Mutations in a nanobody directed at a Bacteroidota DNA-binding protein

The target is a DNA-binding protein from Bacteroidota, with the sequence: MKQMKDKFFPDSNILLYLIREFQDKKEIAITLLEKSPVISIQVINENINVCHKKFKLPDDTMKTHIEVLFERCHVSQIHKETIEDAISVMVKYKFSYYDSLIIASALETKCKVLYSEDMQHKQNIEIAGKNGIRKLTFINPFL

The starting nanobody, numbered sequentially rather than by an antibody scheme, is: EVQLVESGGGVVQPGGSLRLSCVASRIIFSTRTMAWYRQTPGNQRDWLATIFSKGAALYADSVKGRFTVSRDNAKNTVYLQMNSLRPEDTALYYCRDYNDKYWGQGTLVTVSS

In silico complex, binder last:
């Protein structure tokens, strides 16, 4: 990966592969975690919700998963400016609000790549900001 | 060049226990994520457990509650404590460093009555 020094952001579903029974995708997710990705507190919240409500994991398993995310990731906060940027992304590109919030967080933390299975592979996103154009590329890490 | 050496395999009866060791060299071990896999003839290597640099661990459902991974950073060693062993646990066991594509030669565990 040529961008090993560049920041990157895996979305919530990429991280859930750490605890799912898909060995090949799990191994890729672990490899990404070794490179200290950026995520947001919203990704933490979404992982908690899916582990608890959808997967119905034992409390200890869920807590371990979240400990791993905090250990291996730089977790950014969500501020008013993040929400304003998410609205701009949503209006410009017509993503859902929560996808737009993930994209906004990735842009604000100066990530170059958003890893996602569900977004369009190799799609480029540009948003005007205070300091010029901010760019983000979606990559499906499983392809 | 990374070198991983597994040891501690052997023959045990069902219900028995073994402790596997993996000594790593030529890496900064304390920062590495380590894993255990096993392989039976004709099959791919199956993931069993991962231990992260600060000690949090994840387990495959097939071994959860019976196997415990741990690490000793002073000795550059990762361990797999295997309890309540079953015949289906018979396999060649490997450790892995996720920052590297190298595998050790493995250590054989045989569970037979």
């Amino acid at each position: 990966m040529k961008q090993m020094k560049d920041k990157f952001f895996p979305d919530s579903n990429i991280l859930l592969y750490l605890i799912r029974e898909f060995q090949d995708k799990k191994e890729i997710a672990i490899t990404l975690l070794e490179k200290s990705p950026v995520i947001s507190i919203q990704v933490i919240n979404e992982n908690i919700n899916v582990c608890h409500k959808k997967f119905k994991l034992p409390d200890d398993t869920m807590k371990t998963h979240i400990e791993v995310l905090f250990e291996r990731c730089h977790v950014s906060q969500i501020h008013k400016e993040t929400i304003e940027d998410a609205i701009s992304v949503m209006v410009k590109y017509k993503f859902s609000y929560y996808d737009s919030l993930i994209i906004a967080s990735a842009l604000e933390t100066k990530c170059k790549v958003l890893y996602s299975e569900d977004m369009q592979h190799k799609q480029n996103i540009e948003i005007a900001g205070k300091n010029g154009i901010r760019k983000l590329t979606f990559i499906n890490p499983f392809l | 060049e990374v070198q991983l050496v597994e040891s501690g395999g052997g023959v045990v009866q069902p219900g028995g226990s073994l402790r596997l060791s993996c000594v790593a060299s030529r890496i900064i071990f304390s920062t590495r994520t380590m894993a255990w896999y096993r392989q039976t003839p004709g099959n791919q290597r199956d993931w069993l457990a991962t231990i992260f640099s600060k000690g949090a661990a994840l387990y495959a459902d097939s071994v959860k509650g019976r196997f415990t991974v741990s690490r000793d950073n002073a000795k550059n060693t990762v361990y797999l404590q295997m309890n309540s062993l079953r015949p289906e646990d018979t396999a060649l066991y490997y450790c892995r460093d996720y920052n590297d594509k190298y595998w050790g030669q493995g250590t054989l565990v045989t569970v037979s009555s």

All structures and binding outcomes here are predictions, with no experimental measurements behind them.

The first candidate carries S53Q in CDR2, where serine hydrogen-bonds to target E71 and R72 and also makes a backbone hydrogen bond with E71. The variant shows essentially unchanged predicted binding. Glutamine keeps only the bond to R72, which suggests that this position's bonds to E71 are dispensable. The starting design remains the current lead.

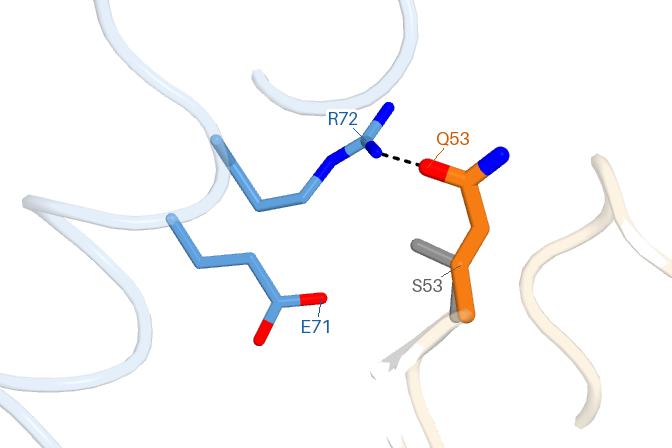
S53Q beside target E71 and R72, with the old side chain in gray, the new one in orange and target residues in blue. Throughout, dashed lines are the polar contacts of just the one model drawn; only those that persist from model to model count as bonds in the text.

The next candidate combines T33S in CDR1 with Y98N in CDR3. Binder T33 hydrogen-bonds to and rests against target E34, while Y98 lies against target I30. The pair is flagged for a predicted affinity loss. S33 preserves both contacts, but N98 only grazes target I30 and T31, and binder S53 loses its backbone bond with E71. Poorer cover of the hydrophobic I30 is a plausible cause, although the two mutations are not separated here.

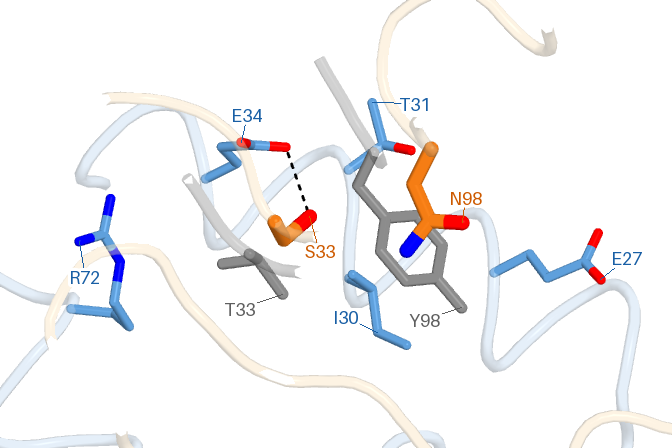
T33S and Y98N with target E27, I30, T31 and E34.

Y98Q and N99M together replace the ring on target I30 and a CDR3 asparagine that brushes target E34. Computed binding is much weaker. No reliable pose emerges, so new contacts cannot be assigned. Replacing the ring with an amide may again be costly, but methionine could also contribute.

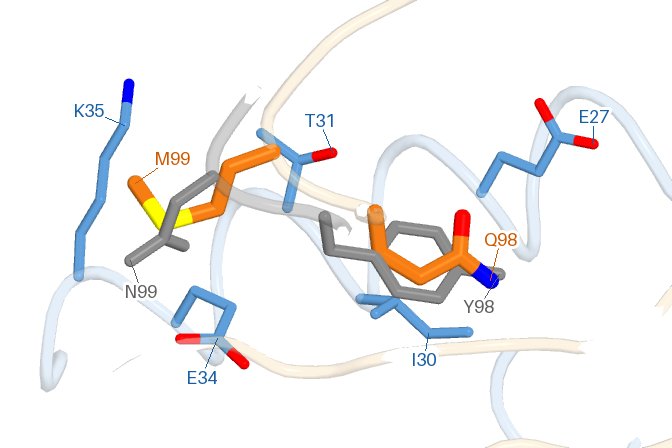
Y98Q and N99M with target E27, I30, T31, E34 and K35.

R32Q removes the charge of a CDR1 arginine that makes only marginal contact with target E34. As modeled, it appears to impair binding. Glutamine finds no stable partner, and binder S53 loses its hydrogen bond to target R72. Arginine may help through longer-range attraction to the acidic E34, or by supporting the neighboring loops.

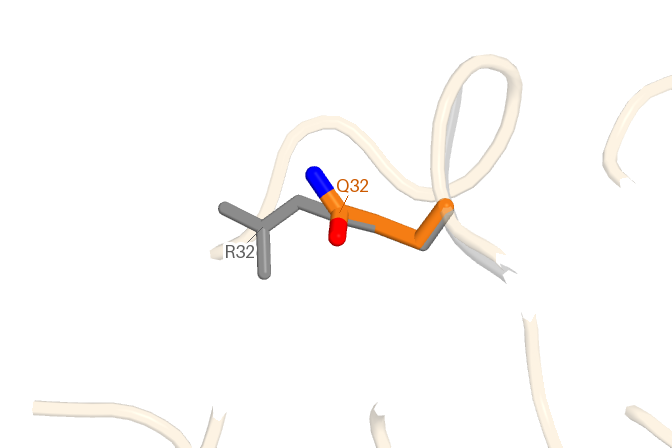
R32Q, with the old binder laid onto the new pose and no target residue near enough to draw.

R32Y puts an aromatic ring in place of the same arginine near target E34. Relative to the current lead, predicted binding moves downward. Tyrosine makes no lasting contact. Binder N99 gains hydrogen bonds to E34 and binder D61 meets target E21, but the salt bridge from binder R96 to target E27 disappears. Two dissimilar neutral replacements both do worse, consistent with a role for the positive charge.

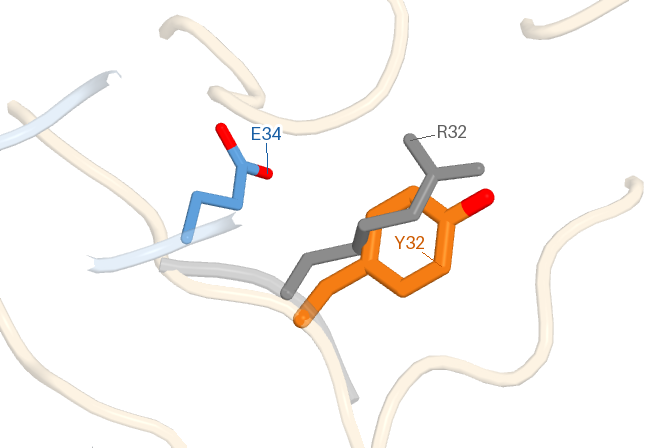
R32Y beside target E34.

T31L and S53Y enlarge two small polar binder residues: T31, at the fringe of target E34, and S53, bonded to target E71 and R72. Predicted engagement of the target wanes sharply. The complex has no dependable geometry. Crowding by the larger side chains is possible, but neither mutation can be singled out.

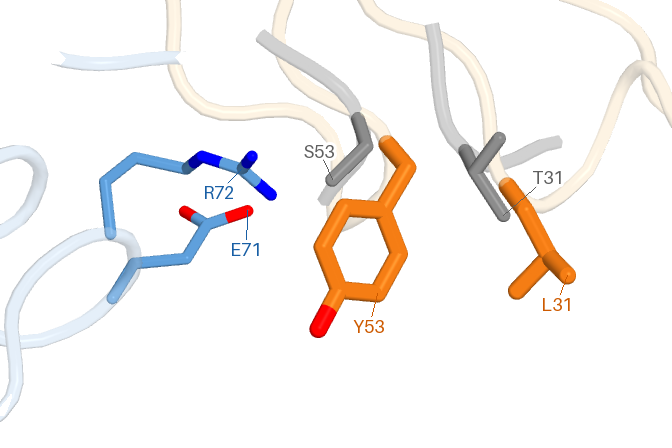
S53Y and T31L with target E71 and R72.

F52Y adds a hydroxyl to the CDR2 phenylalanine nestled against target L33, V68 and R72. The variant shows greatly reduced predicted binding and cannot be placed on the target with confidence. The ring probably occupies a snug, largely nonpolar site with no room or suitable partner for a hydroxyl.

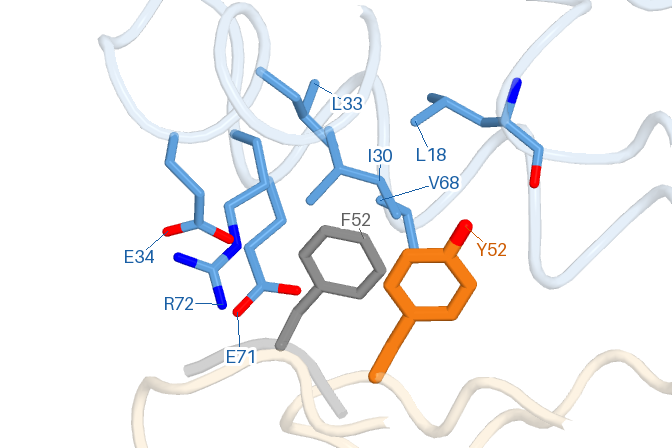
F52Y among target L18, I30, L33, V68 and R72.

R96G removes the CDR3 side chain that forms a salt bridge with target E27. It is flagged for a large predicted affinity loss, and no credible pose remains. Loss of the charge pair may contribute, but glycine also removes bulk and could loosen the base of the loop.

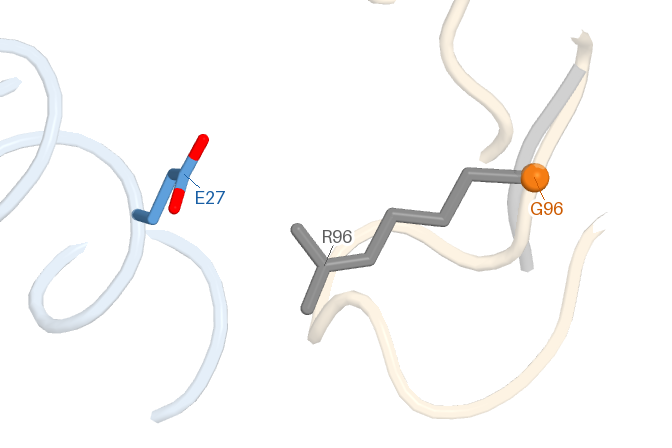
R96G near target E27, with the variant laid onto the earlier design's pose.

Y98F takes the hydroxyl off the binder ring that lies against target I30. Computed binding is tighter, and this candidate becomes the current lead. F98 contacts both I30 and target E27, while binder A56 gains contact with target E67. Given the results with asparagine and glutamine, the ring seems to be the useful part, and it may settle better without its polar tip.

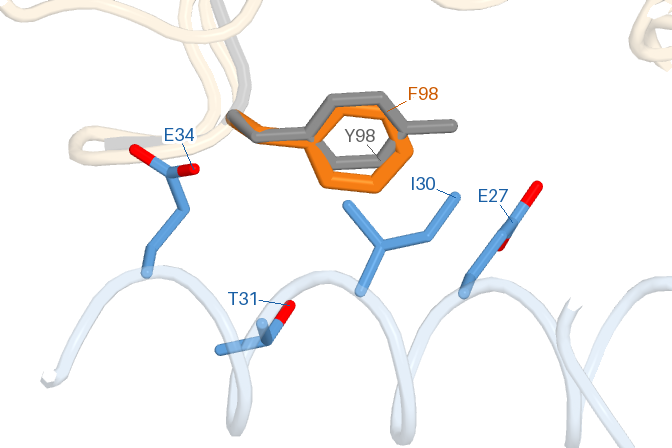
Y98F with target E27, I30, T31 and E34.

T33S, now alone on the Y98F background, trims a methyl group from the threonine that bonds to and rests against target E34. As modeled, it appears to leave binding about the same, and it is not carried forward. Serine trades packing for a backbone hydrogen bond to E34 and keeps the existing bond, so a small hydroxyl side chain seems sufficient. Binder L58 and D61 gain contact with target V68 and E21, respectively. The salt bridge from binder R96 is lost, hinting that this bridge alone does not explain R96G.

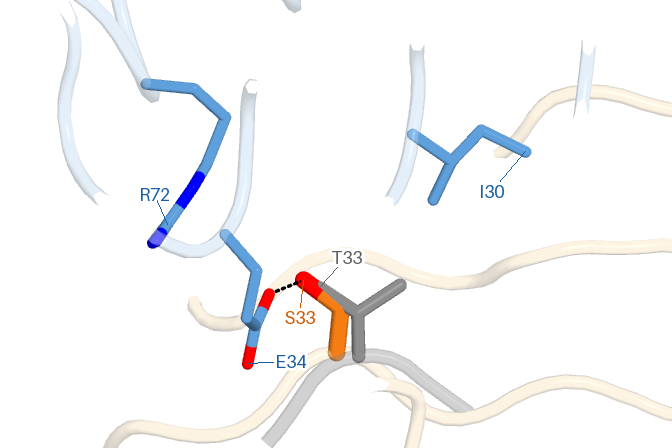
T33S with target I30, E34 and R72.

A56Y and L58V alter two CDR2 residues, which touch target E67 and L18, respectively. Predicted binding falls far below that of the current lead. The pose shifts, placing Y56 on target T64 and V68, and V58 on target I30. Binder T33 leaves target E34 for E71, and framework Y37 loses its hydrogen bond to target E27. Redistributing bulk apparently pulls the interface out of register, though each mutation's share is unknown.

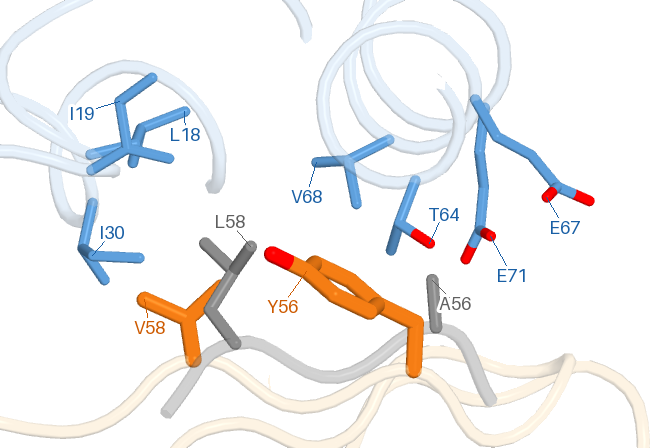
A56Y and L58V with target L18, I30, T64, E67 and V68.

N99G removes a CDR3 side chain that, in the current lead, hydrogen-bonds to and lies against target E34. Predicted engagement intensifies, and the mutation joins Y98F in the current lead. Glycine scarcely reaches E34, and binder T33 and A56 lose their packing against target E34 and E67. These contacts do not explain the gain; glycine may allow a less strained loop.

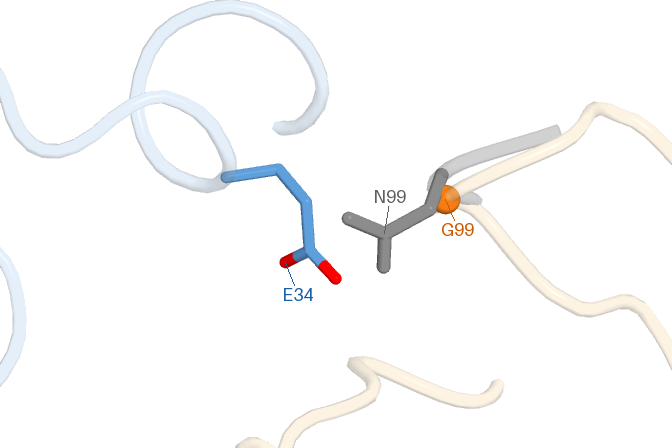
N99G beside target E34.

T33R introduces a long, positive side chain where binder threonine holds target E34 through backbone and side-chain hydrogen bonds. The variant shows much reduced predicted binding, with no well-defined pose. Although arginine complements the charge of glutamate, the tolerance for serine and threonine suggests that only a small residue fits.

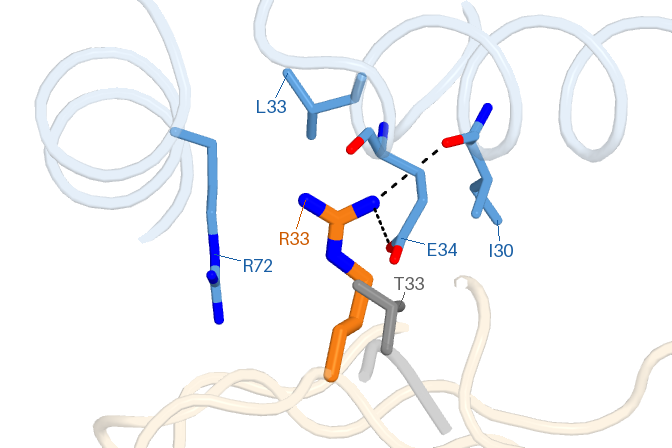
T33R with target I30, L33, E34 and R72.

S53G is paired with K101N in CDR3. At this stage binder S53 hydrogen-bonds only to target R72, and K101 has no persistent target contact. The pair is flagged for a predicted affinity gain, and both mutations enter the current lead. G53 forms a backbone hydrogen bond with target E71, binder T31 gains one with R72, and N101 still has no stable partner. Glycine may let the loops approach more closely, although an indirect effect of K101N cannot be excluded.

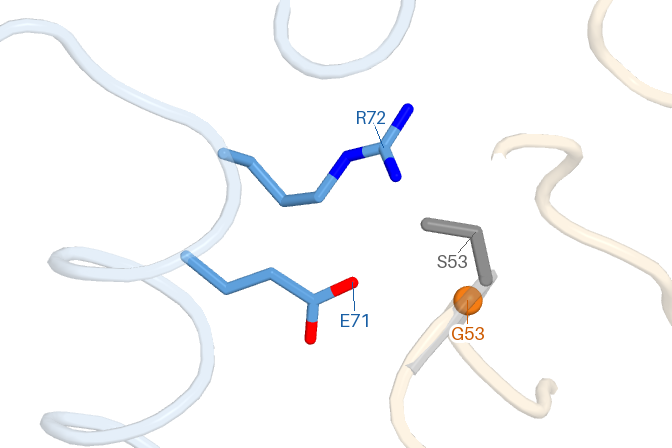
S53G with target E71 and R72.

G53Q restores a side chain to the binder position whose backbone bonds to target E71. Computed binding is weaker. Glutamine keeps that bond, leans on E71 and hydrogen-bonds to target R72, but binder T31 loses its backbone bond to R72. Since glutamine and serine performed alike earlier, glycine seems preferable to both, perhaps because it leaves R72 accessible to CDR1.

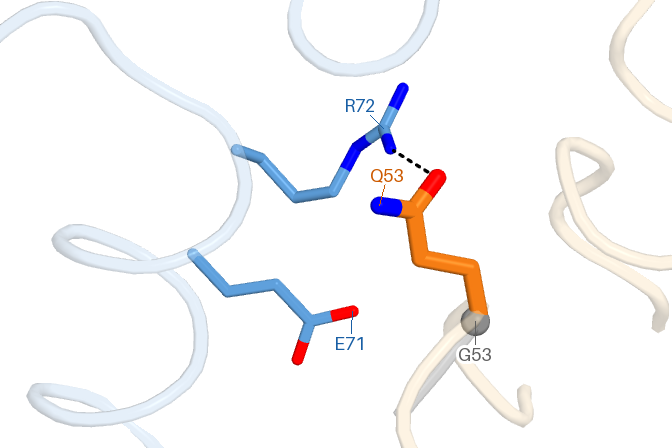
G53Q with target E71 and R72.

T50R replaces a compact CDR2 threonine that sits against target I30. As modeled, it appears to impair binding severely, and no trustworthy pose is found. A long, charged side chain is probably hard to accommodate against this nonpolar surface.

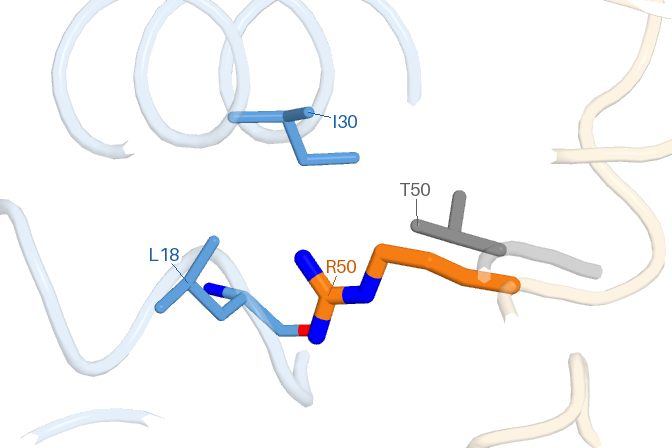
T50R with target L18 and I30.

L58W enlarges the CDR2 leucine that contacts target L18. Relative to the current lead, predicted binding moves downward. Tryptophan lies against target I19 and T61 instead, and binder T50 loses contact with target I30. The indole seems too large for the leucine's site, and its new contacts apparently do not compensate.

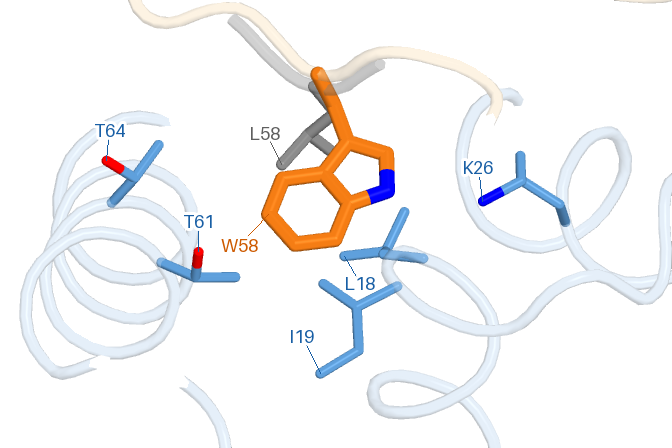
L58W with target L18, I19, K26, T61 and T64.

T50W and F52G add bulk at the binder threonine on target I30 and remove the ring held by target L33, V68 and R72. Predicted engagement wanes steeply, leaving no reliable pose. Either crowding at position 50 or a cavity at position 52 could be responsible.

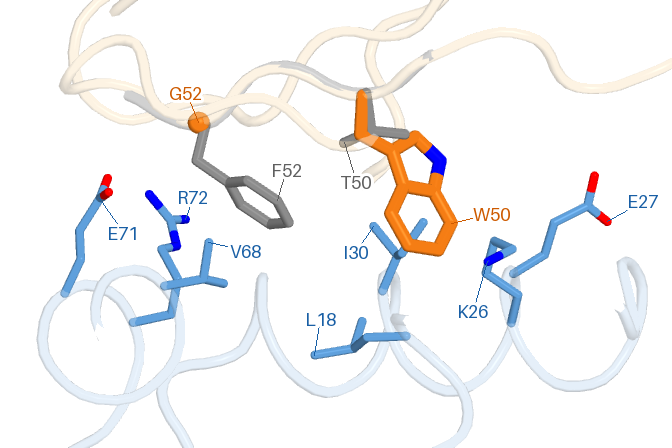
T50W and F52G laid onto the earlier design's pose, with target L18, I30, V68 and R72.

The best design carries S53G, Y98F, N99G and K101N. It has a confidently modeled interface and is predicted to bind far better than the starting nanobody. Its sequence is: EVQLVESGGGVVQPGGSLRLSCVASRIIFSTRTMAWYRQTPGNQRDWLATIFGKGAALYADSVKGRFTVSRDNAKNTVYLQMNSLRPEDTALYYCRDFGDNYWGQGTLVTVSS

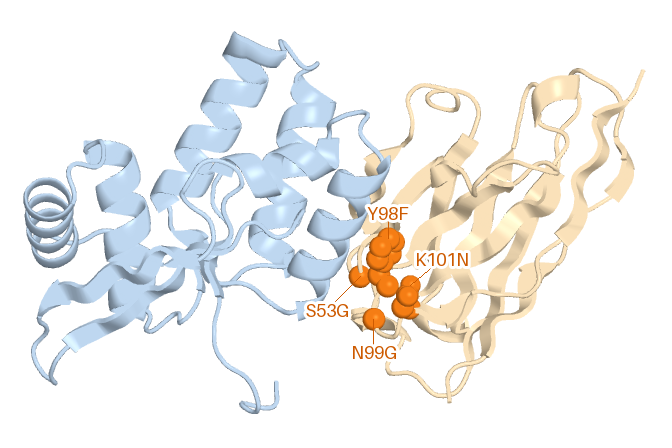
The final complex, with the target in pale blue, the binder in pale orange and side chains that differ from the start as orange spheres.

Against this target, the predictions favor a closely fitted nonpolar center bordered by polar contacts. Binder F52 rests on target L33, V68 and R72, binder L58 on target L18, and binder T50 and F98 on target I30. Phenylalanine is preferred to tyrosine at both 52 and 98, with a compact residue at 50 and a medium aliphatic one at 58. At the border, they favor threonine or serine at binder position 33 for target E34, arginine at 96 facing target E27, and arginine at 32 despite its sparse contact. Glycine suits binder positions 53 and 99, and backbone hydrogen bonds from binder T31, G53 and K54 secure target E71 and R72. Framework Y37, R45 and W47 collectively engage target Q23, K26 and E27, and binder D61 meets target E21 despite their like charges, but alternatives there are untested.

The predictions disfavor arginine at binder positions 33 and 50, tryptophan at 58 and, on the evidence of paired mutations only, losing the ring at 52 or 98 or placing tyrosine at 53 or 56. Overall, they favor trimming selected side chains around the conserved rings over adding bulk to reach new contacts.